# Mutating an antibody Fv against an archaeal lipoate–protein ligase

The starting design is an antibody Fv set against the strands of an archaeal lipoate–protein ligase. Structures and effects on binding here all come from computation, and none is measured.

Target sequence: MRTITHVYKPKDGKMIRVILALDNGKISKVVFAGDFFIDPPEKIKELENTLNGKGIEEALHLIETLLGEKVNLIGCSIEDFKKALHEAYTKSRA

Starting design: VH: EVQLVESGGGLVQPGGSLRLSCAASGFSISDGEIHWVRQAPGKGLEWVAYINLEIGLIDYADSVKGRFTISADTSKNTAYLQMNSLRAEDTAVYYCARNDFSFGGPGFVGLDYWGQGTLVTVSS VL: DIQMTQSPSSLSASVGDRVTITCRASQDVESLLAWYQQKPGKAPKLLIYSADNLESGVPSRFSGSGSGTDFTLTISSLQPEDFATYYCQQLSITPFTFGQGTKVEIK

Predicted starting complex, target first:
């Protein structure tokens, strides 16, 4: 298992810190932290739990799906979450 | 005043076990990261393991995986390092140290408080 | 694992000198880097966190710079209490490796 911390700073948004633990290239734990606001607040935990066991391609799709409906994001966008996770994953493979 | 106090070091034969304690005061270990860092006599610093109770992450250096276990008791505000199957190369001063982790912020990156260390000697 | 290479391994300097220590990471660690001072028989002390932020209570003669793979610790005017060993550490990817250390001695 390998744990990666990555800090993504979107051009016009709040920083997103991704803490990513990988096991055999699949997500065993992910945490999104930062000054962004998400409503309903439980949605971030739901996303994090749903990404467990997923590969990167499926994880990026799930971010779009889970944050794309009935979720208010302030300080960042769905694309920011996807980029933050993808960059963290890419960093683990370098 | 933030303080970390290590204890439990001593002399042990190869293959033996020891449990180190890291008693914290001035902050709750539930809100931070506790790291173990060791230093062999006359050598540099080597990261060993960490625990972050807020987000539920634990990880180890490859040299200790499967032999060492990090844990915590929040009611005692204390972290532990259980060291099994000890080897001569595990001989070192063991420090515990805090990373002031903030879940909702940009994150502090550095071990800002350290204990004074406890010596572990593994010798036949 | 990310290798952290410090340069130089040791140096001799006089009080009042400007001292520069470098740390190179084998891959991009962003700004997830810390600098420590350690005196003989003592625990390390944090000087710089997140690459370039001065820790509270650390004299302003210490500064950090860099991001990515190349980092620098600078002591603008060396003082007698600064004779110590200095370490960098990356906190980007486990294991959170340290550099091998730089010993600063009085000339």

Numbering is sequential along each chain, with no antibody scheme applied.

The light chain follows the target's first strand. Light S92 and T94 form backbone hydrogen bonds with target T5 and T3, light I93 packs against target R2, I4 and K91, and light L32 rests on target T5. The heavy chain covers neighbouring strands, with its I55 on target I19 and V31 and its F101 on target R17 and I19.

Each step mutates the parent, meaning the best design so far, and is compared with it.

## Step 1: light E30→K

The light E30→K variant shows far poorer predicted binding. Glutamate hydrogen-bonds to target H6 and the V7 backbone and forms a salt bridge with target K91. Lysine yields no reliable pose, so repulsion from K91 is only a reasonable guess. The parent stays.

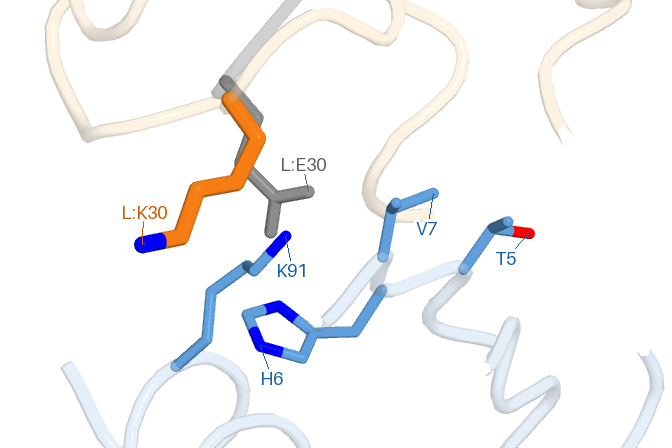
Light E30→K near target H6, V7 and K91, with the old side chain gray, the new one orange and target residues blue. In every panel, a dashed line is a polar contact in that particular model; some don't hold up in repeat predictions, and the text doesn't count them.

## Step 2: heavy G107→L

Heavy G107→L tightens the predicted grip. Glycine at this CDR-H3 position makes no lasting contact, whereas leucine packs against target R17. Arginine's stem is nonpolar, and covering it probably supplies the gain. The mutation is kept.

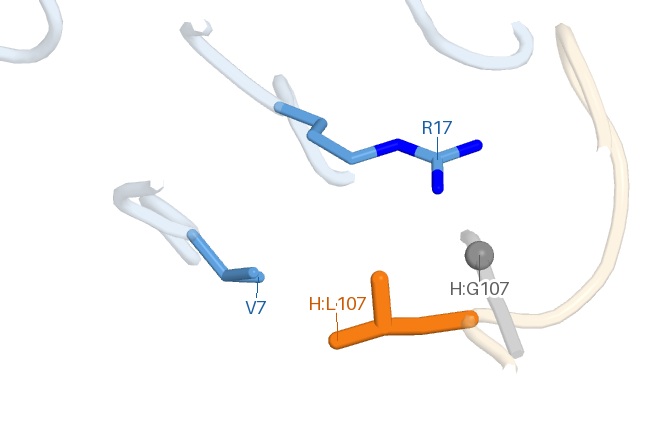
Heavy G107→L beside target V7 and R17.

## Step 3: light E30→Q / light I93→L

After light E30→Q / I93→L, the modelled interface is more stable. Glutamine keeps the hydrogen bond to the target V7 backbone and packs on V7, giving up H6 and K91. Leucine stays on target R2 and I4 but trades K91 for target S92. Light S92 also loses its hydrogen bond to K91.

The position 30 salt bridge thus appears dispensable. Both mutations carry forward, though neither can be credited alone.

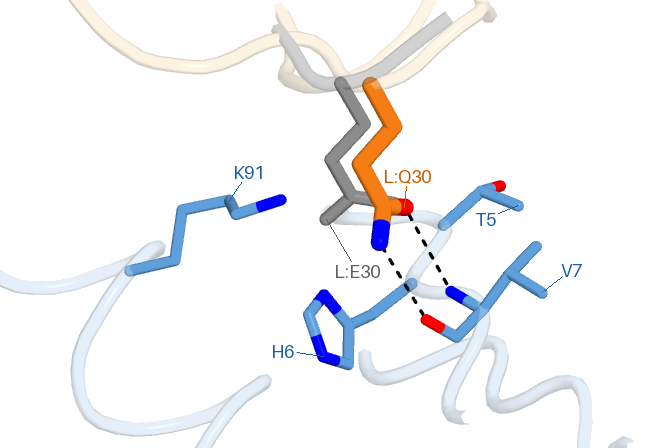
Light E30→Q among target T5, H6, V7 and K91.

## Step 4: heavy I55→Y / light T94→H

The heavy I55→Y / light T94→H variant is predicted to associate far less readily. Tyrosine, in CDR-H2, retains target V31 and the backbone bond to K29 but leaves I19. Histidine keeps the backbone pairing with target T3 but replaces threonine's additional hydrogen bond with packing. New heavy-chain packing on target V7, R17 and I19 does not compensate, and both mutations are dropped.

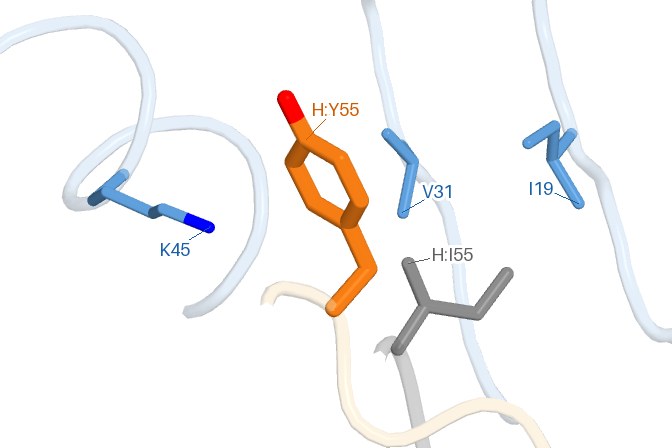
Heavy I55→Y with target I19, V31 and K45.

## Step 5: light D28→N

The light D28→N variant engages the target less strongly in the prediction and is discarded. Both CDR-L1 side chains only graze target K91, and light S92 regains its bond to that lysine, so contacts do not explain the decline. Losing a negative charge near K91 may matter.

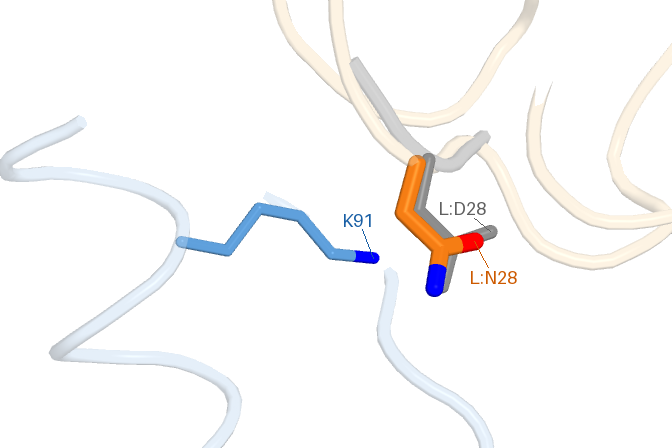
Light D28→N near target K91.

## Step 6: heavy P106→Y / light D28→T

Heavy P106→Y / light D28→T gives much poorer predicted binding. Where proline only brushes target R17, tyrosine makes a backbone hydrogen bond to it, but heavy L107 loses its R17 packing. Threonine, like aspartate, hardly meets target K91. A reshaped CDR-H3, the missing charge or both could be responsible. Neither mutation is kept.

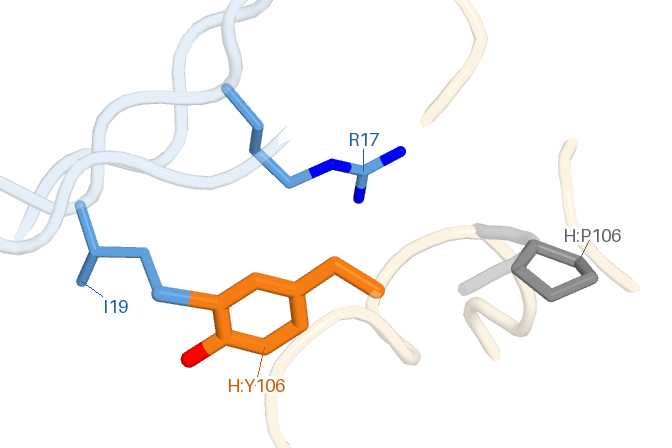
Heavy P106→Y near target R17 and I19, with the old binder laid onto the new pose.

## Step 7: heavy F103→L

Heavy F103→L strengthens the computed hold on the target. Phenylalanine in CDR-H3 spreads over target R17, I19, V31 and A33, while leucine packs only on V31 and A33. The smaller hydrophobic side chain may sit more comfortably on this patch despite touching less of it. This variant becomes the parent.

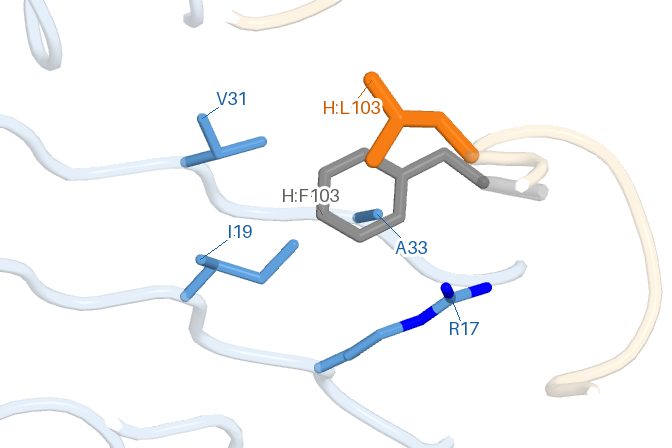
Heavy F103→L against target R17, I19, V31 and A33.

## Step 8: heavy L107→I

With heavy L107→I, the modelled interface is about as stable as before. Isoleucine keeps target R17 and adds V7, while a backbone bond to R17 passes from heavy G105 to heavy L103. Either aliphatic shape seems adequate, and leucine stays.

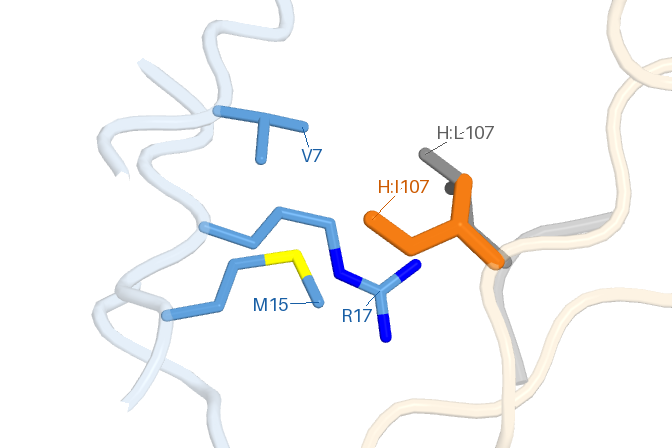
Heavy L107→I near target V7, M15 and R17.

## Step 9: heavy I58→V

The heavy I58→V variant is expected to associate about as readily as the parent. Both CDR-H2 residues have only marginal contact with target M1, so removing a methyl group probably costs little. Isoleucine is retained.

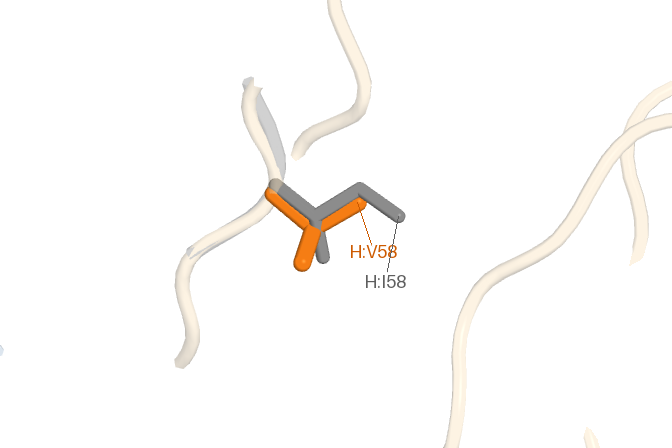
Heavy I58→V, with no target residue close enough to draw.

## Step 10: light L32→F

The light L32→F variant is predicted to engage about as strongly as the parent. Leucine packs on target T5, and the ring extends this to H6 and V7. The wider contact brings no clear benefit, so the parent stands.

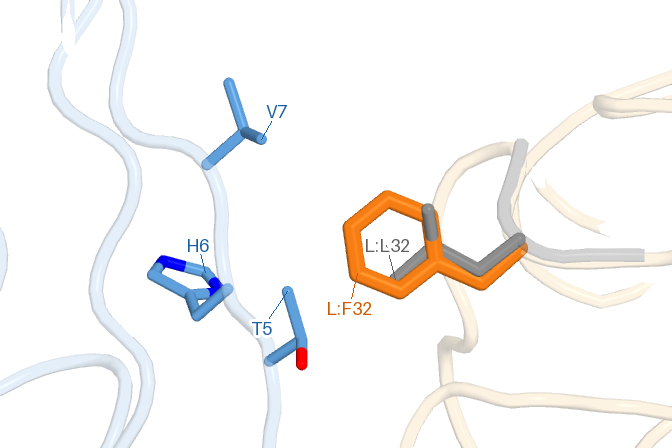
Light L32→F along target T5, H6 and V7.

## Step 11: heavy F101→L / heavy L107→G

Heavy F101→L / L107→G shows far poorer predicted binding and is dropped. Position 101 leaves target I19, position 107 stops packing on R17, and both now merely skim R17. Heavy L103 loses target V31, and the hydrogen bonds from heavy D59 to target T3 and from heavy K65 to target M1 disappear. Undoing step 2 probably contributes, but the share due to F101→L is unknown.

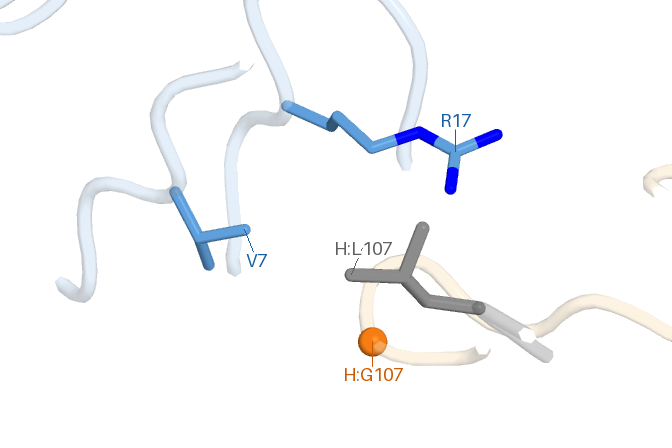
Heavy L107→G beside target V7 and R17.

## Step 12: heavy Y50→T

Heavy Y50→T leaves the predicted grip essentially unchanged. Tyrosine in CDR-H2 scarcely reaches target T3, and threonine makes no steady contact, while heavy L57 and D59 gain contacts with T3. The ring appears to contribute little, but with no gain the parent stays.

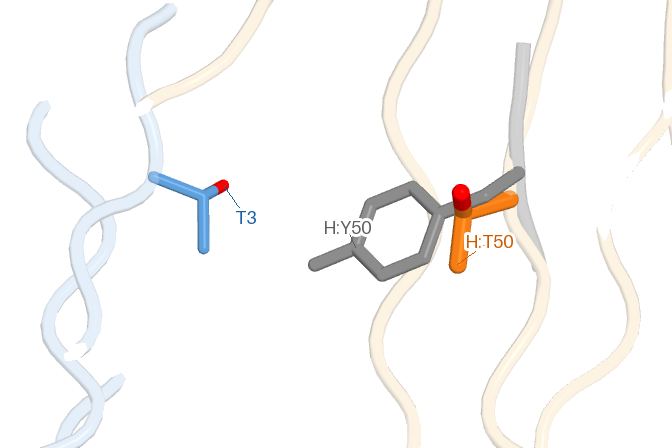
Heavy Y50→T near target T3.

## Step 13: light T94→Q

After light T94→Q, the modelled interface is much less stable. As with histidine, backbone pairing with target T3 survives while the additional hydrogen bond gives way to packing. Heavy L103 gains a backbone bond to target G34 but loses V31, and the heavy D59 and K65 bonds vanish. Threonine's short, hydroxyl-bearing side chain probably suits this strand edge, and it remains.

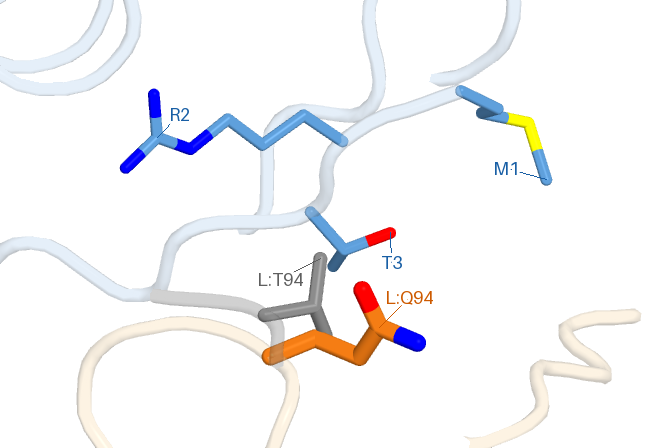
Light T94→Q beside target M1, R2 and T3.

## Step 14: heavy I55→D

The heavy I55→D variant is predicted to associate far less readily and is discarded. The backbone bond to target K29 persists, but packing on I19 and V31 is gone. A carboxylate is probably a poor cover for these nonpolar residues.

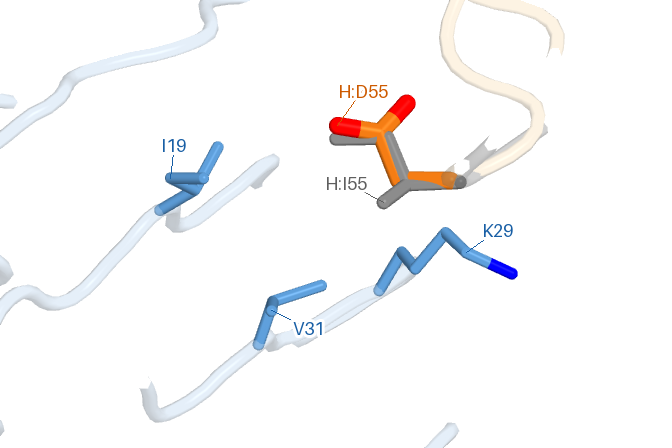
Heavy I55→D with target I19, K29 and V31.

## Step 15: heavy I55→W

The heavy I55→W variant engages far less strongly in the model. Tryptophan still packs on target I19 and V31 but loses the K29 backbone bond, and hydrogen bonds from heavy D59, K65 and G105 also go. Its bulk may displace the heavy chain, suggesting that size matters as well as hydrophobicity. Isoleucine stays.

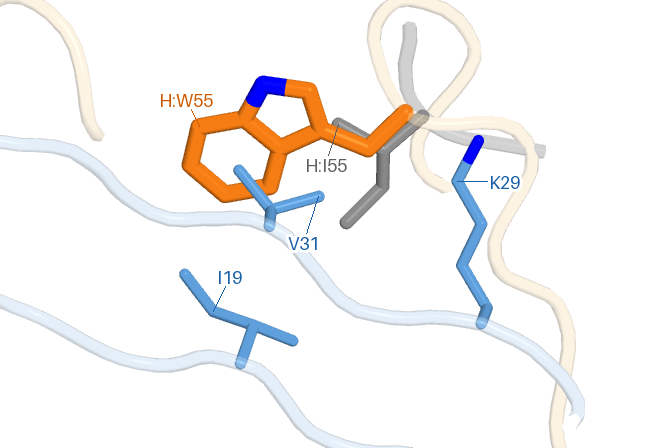
Heavy I55→W with target I19, K29 and V31.

## Step 16: heavy L107→Y / light L32→V

Heavy L107→Y / light L32→V shows much poorer predicted binding. Tyrosine keeps target R17 and reaches T5, from which the shorter valine largely withdraws. Heavy L103 loses target A33, and the heavy D59 and K65 bonds break. Crowding and lost packing are both possible causes, and the pair is dropped.

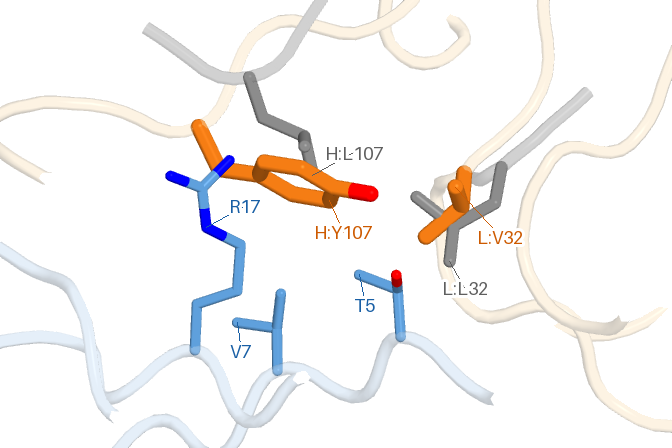
Heavy L107→Y / light L32→V around target T5, V7 and R17.

## Step 17: heavy L103→D

Heavy L103→D greatly loosens the predicted grip. Leucine's packing on target V31 and A33 becomes glancing contact with those residues, R17 and G34, and heavy K65 loses target M1. Aspartate forms no salt bridge with R17 and probably gains little on this nonpolar patch. Leucine is retained.

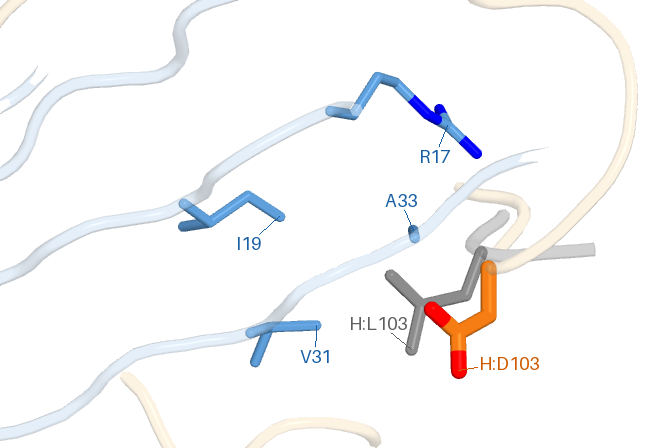
Heavy L103→D near target R17, I19, V31 and A33.

## Step 18: light D28→Y

With light D28→Y, the modelled interface is less stable. In the current parent, aspartate packs on target K91 and forms a salt bridge with it, whereas tyrosine only grazes it. Light Q27 loses its bond to the K91 backbone, and light L93 leaves target S92. As in step 5, the negative charge seems useful, so aspartate stays.

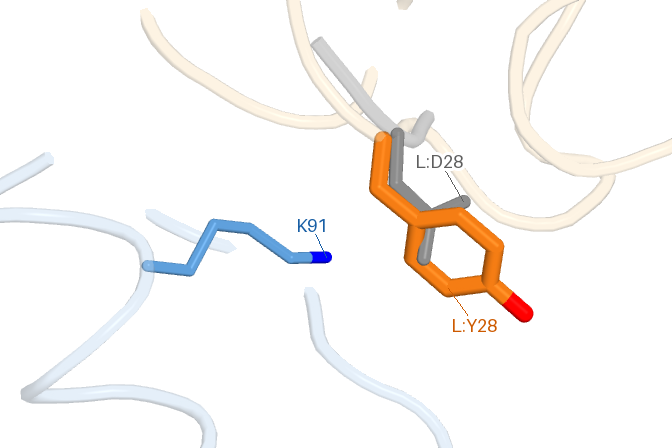
Light D28→Y near target K91.

## The resulting design

The best design is the step 7 variant, carrying heavy F103→L / G107→L and light E30→Q / I93→L. Its interface is confidently modelled, and its predicted binding is far better than the starting design's.

Final design: VH: EVQLVESGGGLVQPGGSLRLSCAASGFSISDGEIHWVRQAPGKGLEWVAYINLEIGLIDYADSVKGRFTISADTSKNTAYLQMNSLRAEDTAVYYCARNDFSLGGPLFVGLDYWGQGTLVTVSS VL: DIQMTQSPSSLSASVGDRVTITCRASQDVQSLLAWYQQKPGKAPKLLIYSADNLESGVPSRFSGSGSGTDFTLTISSLQPEDFATYYCQQLSLTPFTFGQGTKVEIK

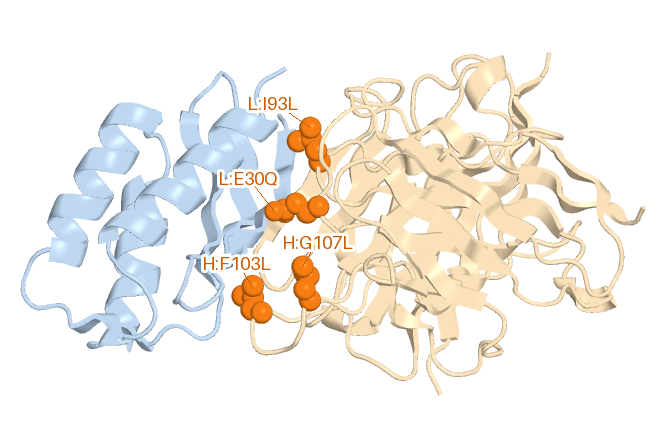
The final complex, with the target pale blue, the binder pale orange and side chains that differ from the start as orange spheres.

## What this target wants

Along the target's first strand, the predictions favor backbone pairing from light S92 and T94, with threonine's additional bond to target T3. They favor aspartate at light 28 near target K91 and, as a pair, glutamine at light 30 and leucine at light 93.

On the neighbouring strands they favor medium aliphatic side chains: isoleucine at heavy 55 over target I19 and V31, leucine at heavy 103 over V31 and A33, and leucine or isoleucine at heavy 107 against R17. Heavy F101 also covers I19, although it is never changed alone. Heavy 50, heavy 58 and light 32 tolerate threonine, valine and phenylalanine, respectively.

The predictions argue against aspartate at heavy 55 or 103, large rings at heavy 55, lysine at light 30, longer side chains at light 94 and removing the charge at light 28. Extra contacts alone are no assurance of better predicted binding.